Engineer: The target is nitrogen regulation protein NR(I) from Planctomycetia: MNTPAVRKINVVVVDDDPAMKRLLEQMLLTNFGDSLNLWAFTDPHEAQQWMDQICCDLLISDIEMPEIDGMGMLIFAKRRNAWTQVIFLTGHSSWDRVTEAIENGASDFLLKPLDKSELIKLINQELERFVRWQTALRGKRAAAT

The starting minibinder is: PSIEERIRDLEAKRDQVFARFPIGSPPADILLRYLLEVTKAAGVTEEQFEAALERAEARKRAQ

The two are predicted to dock like this:
Amino acid sequence: MNTPAVRKINVVVVDDDPAMKRLLEQMLLTNFGDSLNLWAFTDPHEAQQWMDQICCDLLISDIEMPEIDGMGMLIFAKRRNAWTQVIFLTGHSSWDRVTEAIENGASDFLLKPLDKSELIKLINQELERFVRWQTALRGKRAAAT
Amino acid sequence: PSIEERIRDLEAKRDQVFARFPIGSPPADILLRYLLEVTKAAGVTEEQFEAALERAEARKRAQ
Repeated sequence: MNTPAVRKINVVVVDDDPAMKRLLEQMLLTNFGDSLNLWAFTDPHEAQQWMDQICCDLLISDIEMPEIDGMGMLIFAKRRNAWTQVIFLTGHSSWDRVTEAIENGASDFLLKPLDKSELIKLINQELERFVRWQTALRGKRAAAT
Repeated sequence: PSIEERIRDLEAKRDQVFARFPIGSPPADILLRYLLEVTKAAGVTEEQFEAALERAEARKRAQ
């Protein structure tokens, strides 16, 4: 009988550019499809509504979006789930926004145009962190009996 | 902007990093990596980047 190990990481992707959203979705599903649950949005309002319903472990968001920008998404995510890791997609002229994001607890960034190897590296790091965190929670429950 | 102006801007941003975060901390390292990537696109060499970093660290330690 297999003991359930660790639930799949819940990943939310938000980018108002449909081509970028599609690219991210495809890269993540192709390289990690069996290892994660993925929800991808072009509309940050829809992403926030979904994050009210699911536990978001990793948010990948464009740093500049109309109506709700990356800082708004970061604050929203952390208020629901303090351990949510947030990675921003950013351009070369975003110094002030990237500085503010990191100061407020963002975990990392990815530069546009998106580099597949850098994305894979960061997702592997986040998966390893997630597994360690979930394993620790499982150990605490067992010890508390 | 000239190379000298870009180097001065780079040093100023490095000083901002160290005003907010300890040298070697994860937030500081992330921001310095961002700076490296964007300054490469602007024509600043890695050697110029490293030299500016050393000057900013020396200023921080002298405080």

All structures and binding effects here are computed, not measured.

With V17→Y + A41→Q, is the binder predicted to be stronger or weaker?

Analyst: Far weaker. Binder V17 rests against target W95, while A41 grazes target H92. The variant has no reliable placement on the target. Either larger side chain might crowd the interface. The start remains the template, the best design so far.

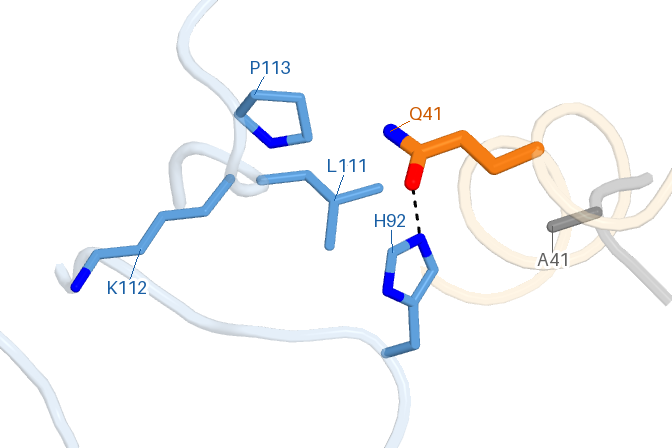
A41→Q is shown with the old side chain gray, the new one orange, and target H92, L111, K112 and P113 blue. These views use one predicted model apiece and draw its polar contacts as dashes; the discussion ignores those that don't recur across predictions.

Engineer: Is the R20→Y + L31→S variant expected to bind more tightly than the template?

Analyst: No, much less tightly. Binder R20 touches target T99 and forms a salt bridge with E103, while binder L31 nestles among target W95, V98, T99 and I102. The new pose is uncertain, but tyrosine lacks the charge and serine the nonpolar bulk for those roles.

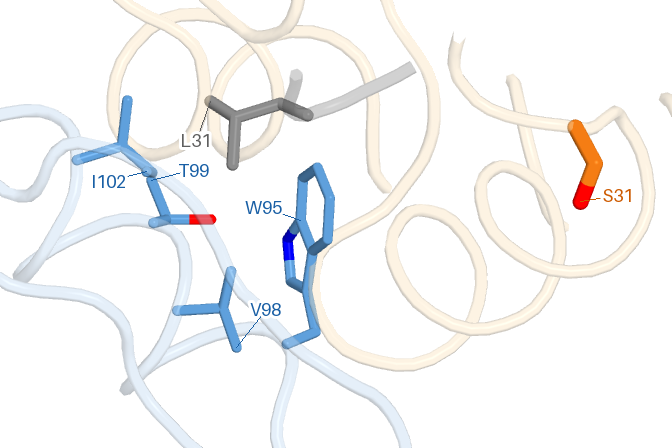
L31→S is laid onto the template's pose beside target W95, V98, T99 and I102.

Engineer: Where does R20→Y + P27→V land relative to the template?

Analyst: Below it in predicted binding. Binder P27, in helix 2, only brushes target I102, and the variant's contacts are unresolved. Losing the salt bridge to target E103 could be the cost, though valine may contribute.

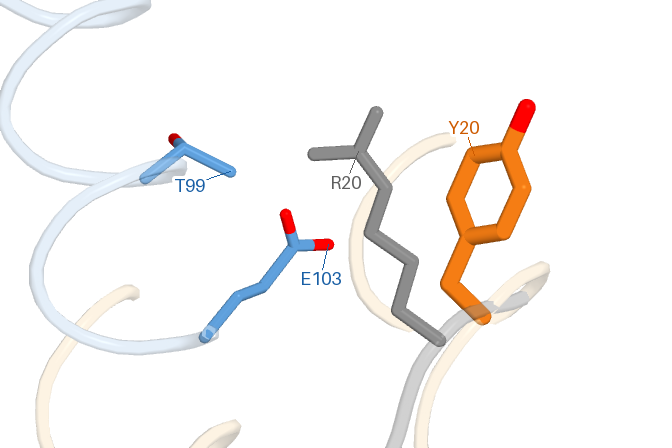
R20→Y appears beside target T99 and E103.

Engineer: Would P27→K + A56→V make a stronger or weaker binder?

Analyst: Stronger, by prediction, and this becomes the template. The longer binder K27 lies against target I102, which proline hardly reaches. Binder position 56, in helix 3, has no lasting target contact either way. This pair alone cannot show which replacement helps.

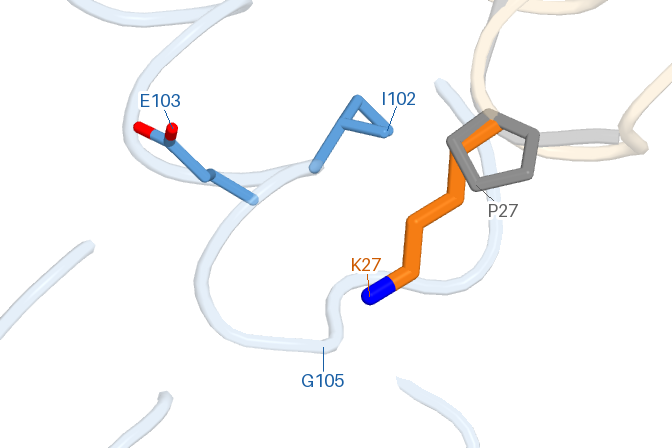
P27→K is drawn with target I102, E103 and G105.

Engineer: Does reverting with K27→P tighten predicted binding?

Analyst: No, it stays about the same, although the contact with target I102 fades. That suggests A56→V contributes to the previous gain, in a way the contacts don't explain. The template keeps K27.

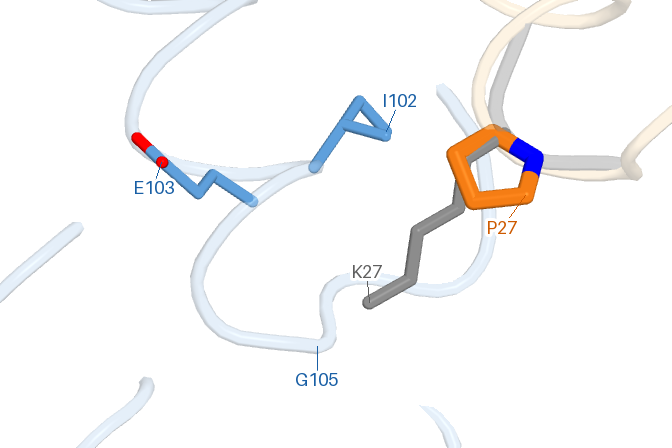
K27→P is shown near target I102, E103 and G105.

Engineer: Where do the predictions put K13→L + L35→G + E37→D?

Analyst: Far below the template, with no dependable pose. Binder K13 and L35 both lean on target W95, and binder E37 on target L111. Glycine removes a side chain and may loosen helix 2, while aspartate shortens the reach, but their effects cannot be separated from leucine's.

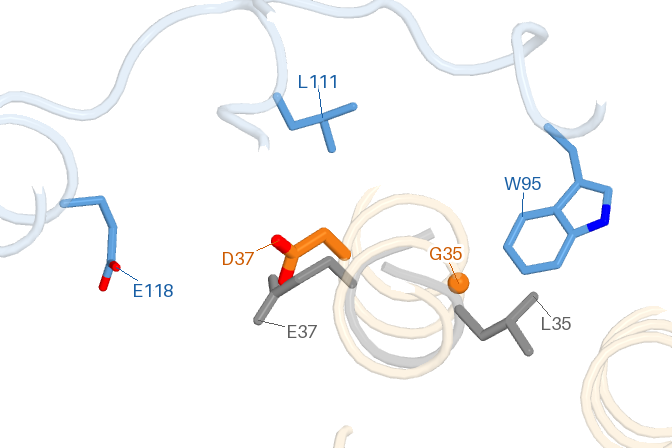
E37→D and L35→G appear with target W95, L111 and E118.

Engineer: Would you call K27→M + L35→F stronger or weaker?

Analyst: Weaker, as modelled. The template's K27 meets target I102 and its L35 meets target W95, but the new side chains cannot be placed reliably. Since position 27 tolerates proline here, I suspect the bulky phenylalanine fits poorly.

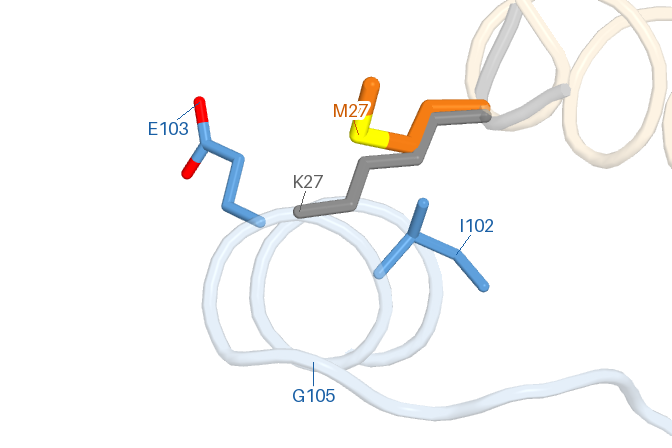
K27→M is drawn beside target I102, E103 and G105.

Engineer: Does E4→P + E37→K bind more tightly than the template?

Analyst: Yes, in the prediction, and both carry forward. Binder K37 keeps the contact with target L111, adds F109 and forms a salt bridge with E118. Lysine plausibly suits this spot, offering a hydrocarbon stem to the nonpolar residues and a positive tip to the acid. Binder position 4 makes no steady target contact, though its proline could contribute indirectly.

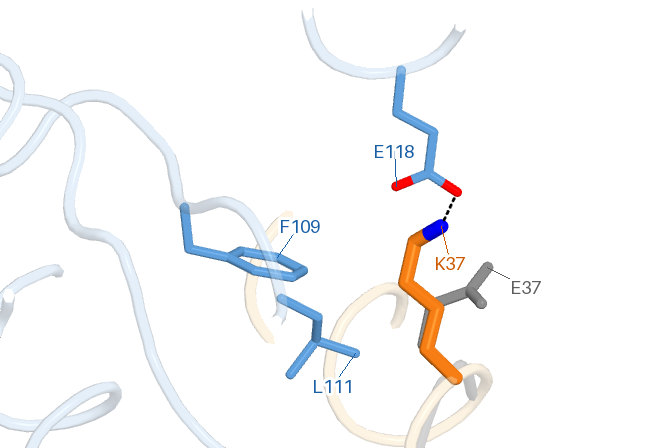
E37→K is shown with target F109, L111 and E118.

Engineer: Where does K27→H fall against this template?

Analyst: Below it in computed binding. In this template, binder K27 touches target I102 and also hydrogen-bonds to the E103 backbone. Histidine keeps only the I102 contact, probably for lack of reach. The earlier template lacks that bond, which may explain why proline is tolerated there.

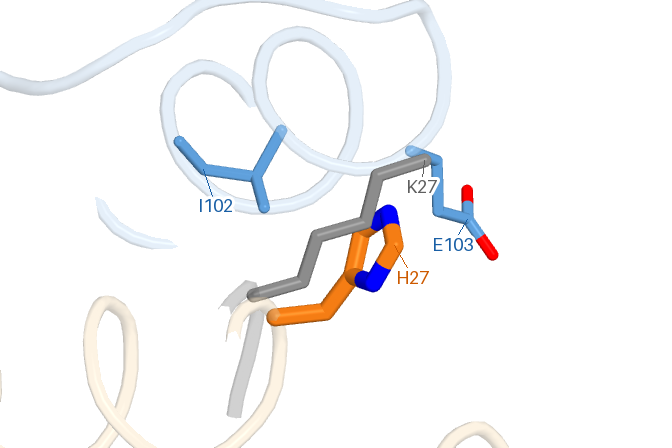
K27→H appears next to target I102 and E103.

Engineer: Is L31→K + K37→E a stronger or weaker binder?

Analyst: Far weaker, the prediction says, and its position on the target is unsettled. Lysine would bring a charge into the largely nonpolar patch around target V98 and I102, where leucine sits. Glutamate would turn the attraction to target E118 into repulsion. Either could hurt.

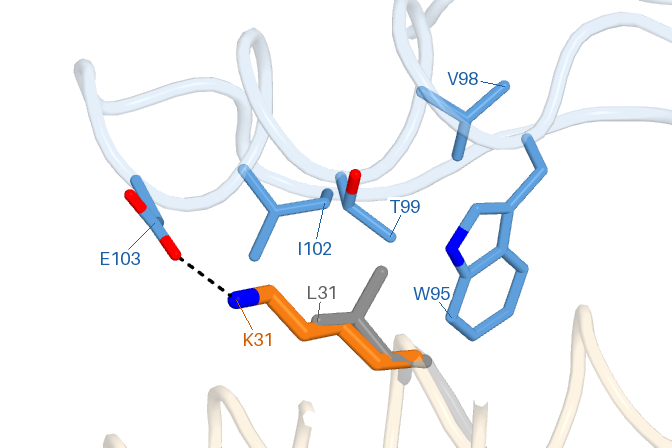
L31→K is drawn with target W95, V98, T99, I102 and E103.

Engineer: Does the R14→M variant hold the target more tightly?

Analyst: Yes, it is predicted to bind much more tightly, and it becomes the template. Neither residue at this helix 1 position makes sustained contact with the target, so the contacts don't explain the gain. An effect on the binder's own fold is one possibility.

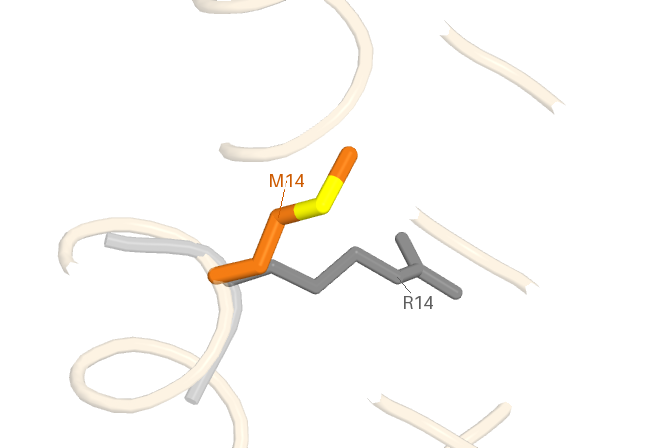
R14→M is shown with no target residue near enough to draw.

Engineer: Where does Q16→R + R20→Y land?

Analyst: Far below the template in predicted binding. Binder Q16 hydrogen-bonds to target W95, whereas arginine only skims W95 and D96. Binder Y20 still touches target E103, but without the salt bridge or the T99 contact. Binder V38 also loses target L111. The two missing polar links are likely costs.

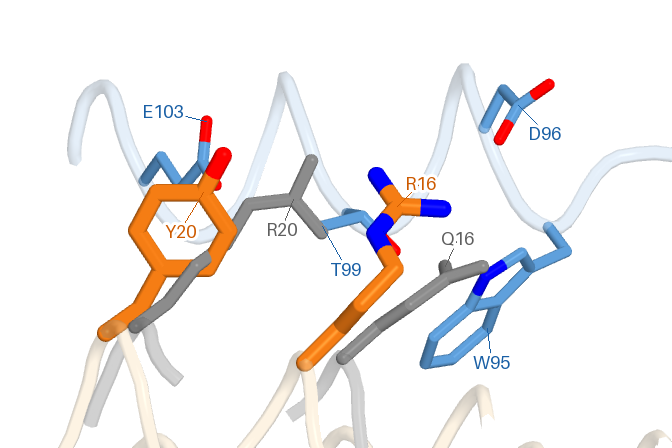
Q16→R and R20→Y appear with target W95, D96, T99 and E103.

Engineer: Would R6→L + F21→Q + F49→Y strengthen or weaken binding?

Analyst: Strengthen it, as computed, and all three join the template. Binder positions 6 and 49 stay off the interface, while loop residue 21 eases away from target E103. Binder R20 shifts its packing from target T99 to E103, and binder Q16 settles against target W95. That rearrangement may help, but no single replacement can take the credit.

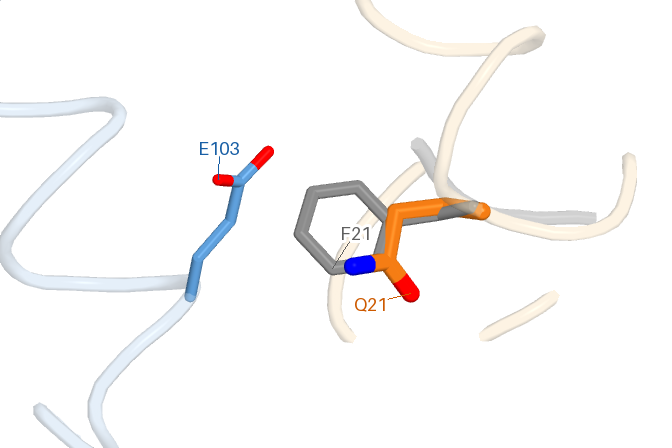
F21→Q is shown beside target E103.

Engineer: Is R20→K expected to bind more tightly?

Analyst: No, about as tightly, so R20 stays. Lysine gives up the packing against target E103 but preserves the salt bridge, suggesting that positive charge matters more here than arginine's shape.

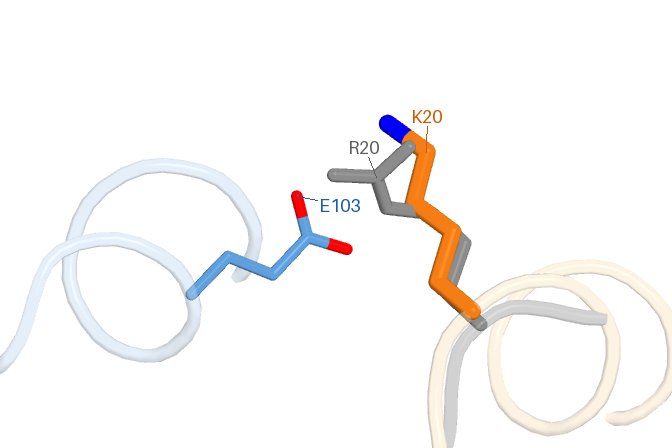
R20→K is drawn with target E103.

Engineer: Where does R20→G + I30→V + V38→N rank against the template?

Analyst: Far below it, by prediction. Binder G20 loses hold of target E103. Binder V30 retains target I102 and F109 and adds D108, while binder N38 gains hydrogen bonds to target H92 but leaves L111. The added contacts apparently cannot offset the lost charge and nonpolar packing, and glycine may also destabilize helix 1.

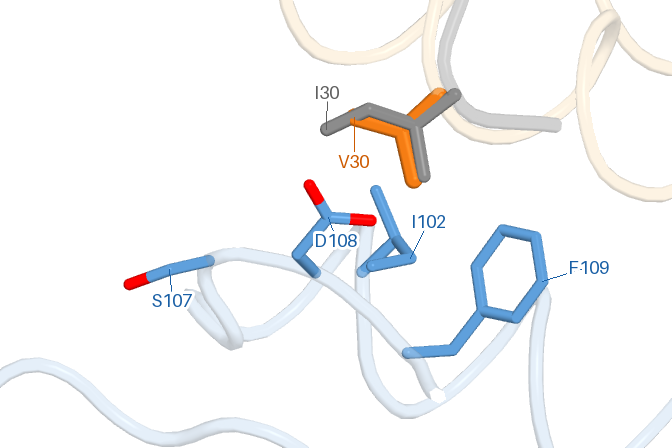
I30→V appears among target I102, S107, D108 and F109.

Engineer: Would you expect L31→T + R33→K + K37→E to be stronger or weaker?

Analyst: Far weaker in the prediction. Binder K33 preserves arginine's salt bridge to target D108 and its contact with F109, so the other replacements look likelier causes. Binder T31 keeps target W95 but loses V98, T99 and I102. Binder E37 keeps target L111 but loses F109 and E118. Elsewhere, binder Y34 gains packing against target S94, while binder Q16 and V38 lose theirs against target W95 and L111, respectively.

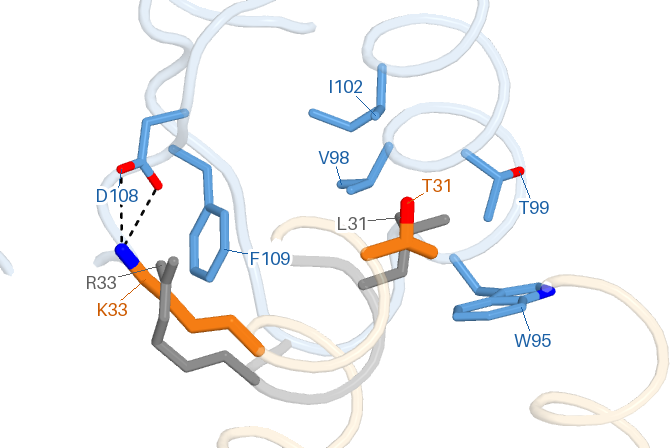
L31→T and R33→K are shown with target W95, V98, T99, I102, D108 and F109.

Engineer: Which variant is best overall?

Analyst: The one carrying E4→P + R6→L + R14→M + F21→Q + P27→K + E37→K + F49→Y + A56→V. It has a confidently modelled interface and is predicted to bind far better than the start: PSIPELIRDLEAKMDQVFARQPIGSPKADILLRYLLKVTKAAGVTEEQYEAALERVEARKRAQ

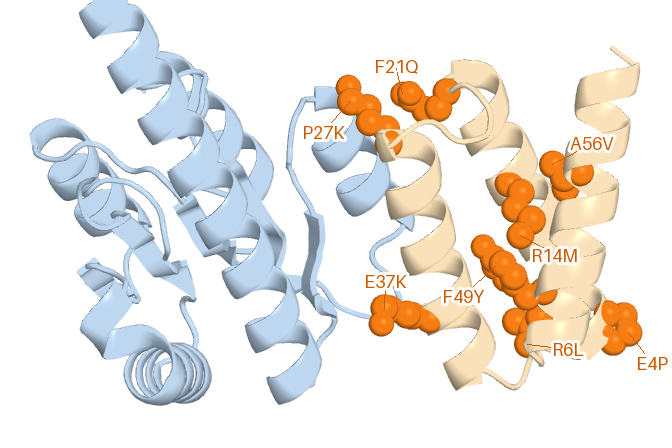
The final complex shows the target in pale blue and the binder in pale orange, with side chains that differ from the start as orange spheres.

Engineer: What does this target want from a binder?

Analyst: The predictions favor a nonpolar center edged with positive charge. On binder helix 2, I30, L31, L35 and V38 cover target W95, V98, I102, F109 and L111. Binder Y34, never varied, adds aromatic packing and hydrogen bonds to the target backbone at G91, H92 and S94. From helix 1, binder K13, Q16 and V17 surround target W95, with glutamine supplying a hydrogen bond.

Around that center, they favor arginine or lysine at binder position 20 for target E103, binder R33 for target D108, and binder K37 for target E118, with binder K27 reaching the target's E103 backbone. Away from the interface, they strongly favor binder M14.

They disfavor histidine at binder position 27. They also disfavor variants that put polar or charged residues at 31, glycine or phenylalanine at 35, an acid at 37 or an uncharged residue at 20, although those warnings all rest on combined replacements.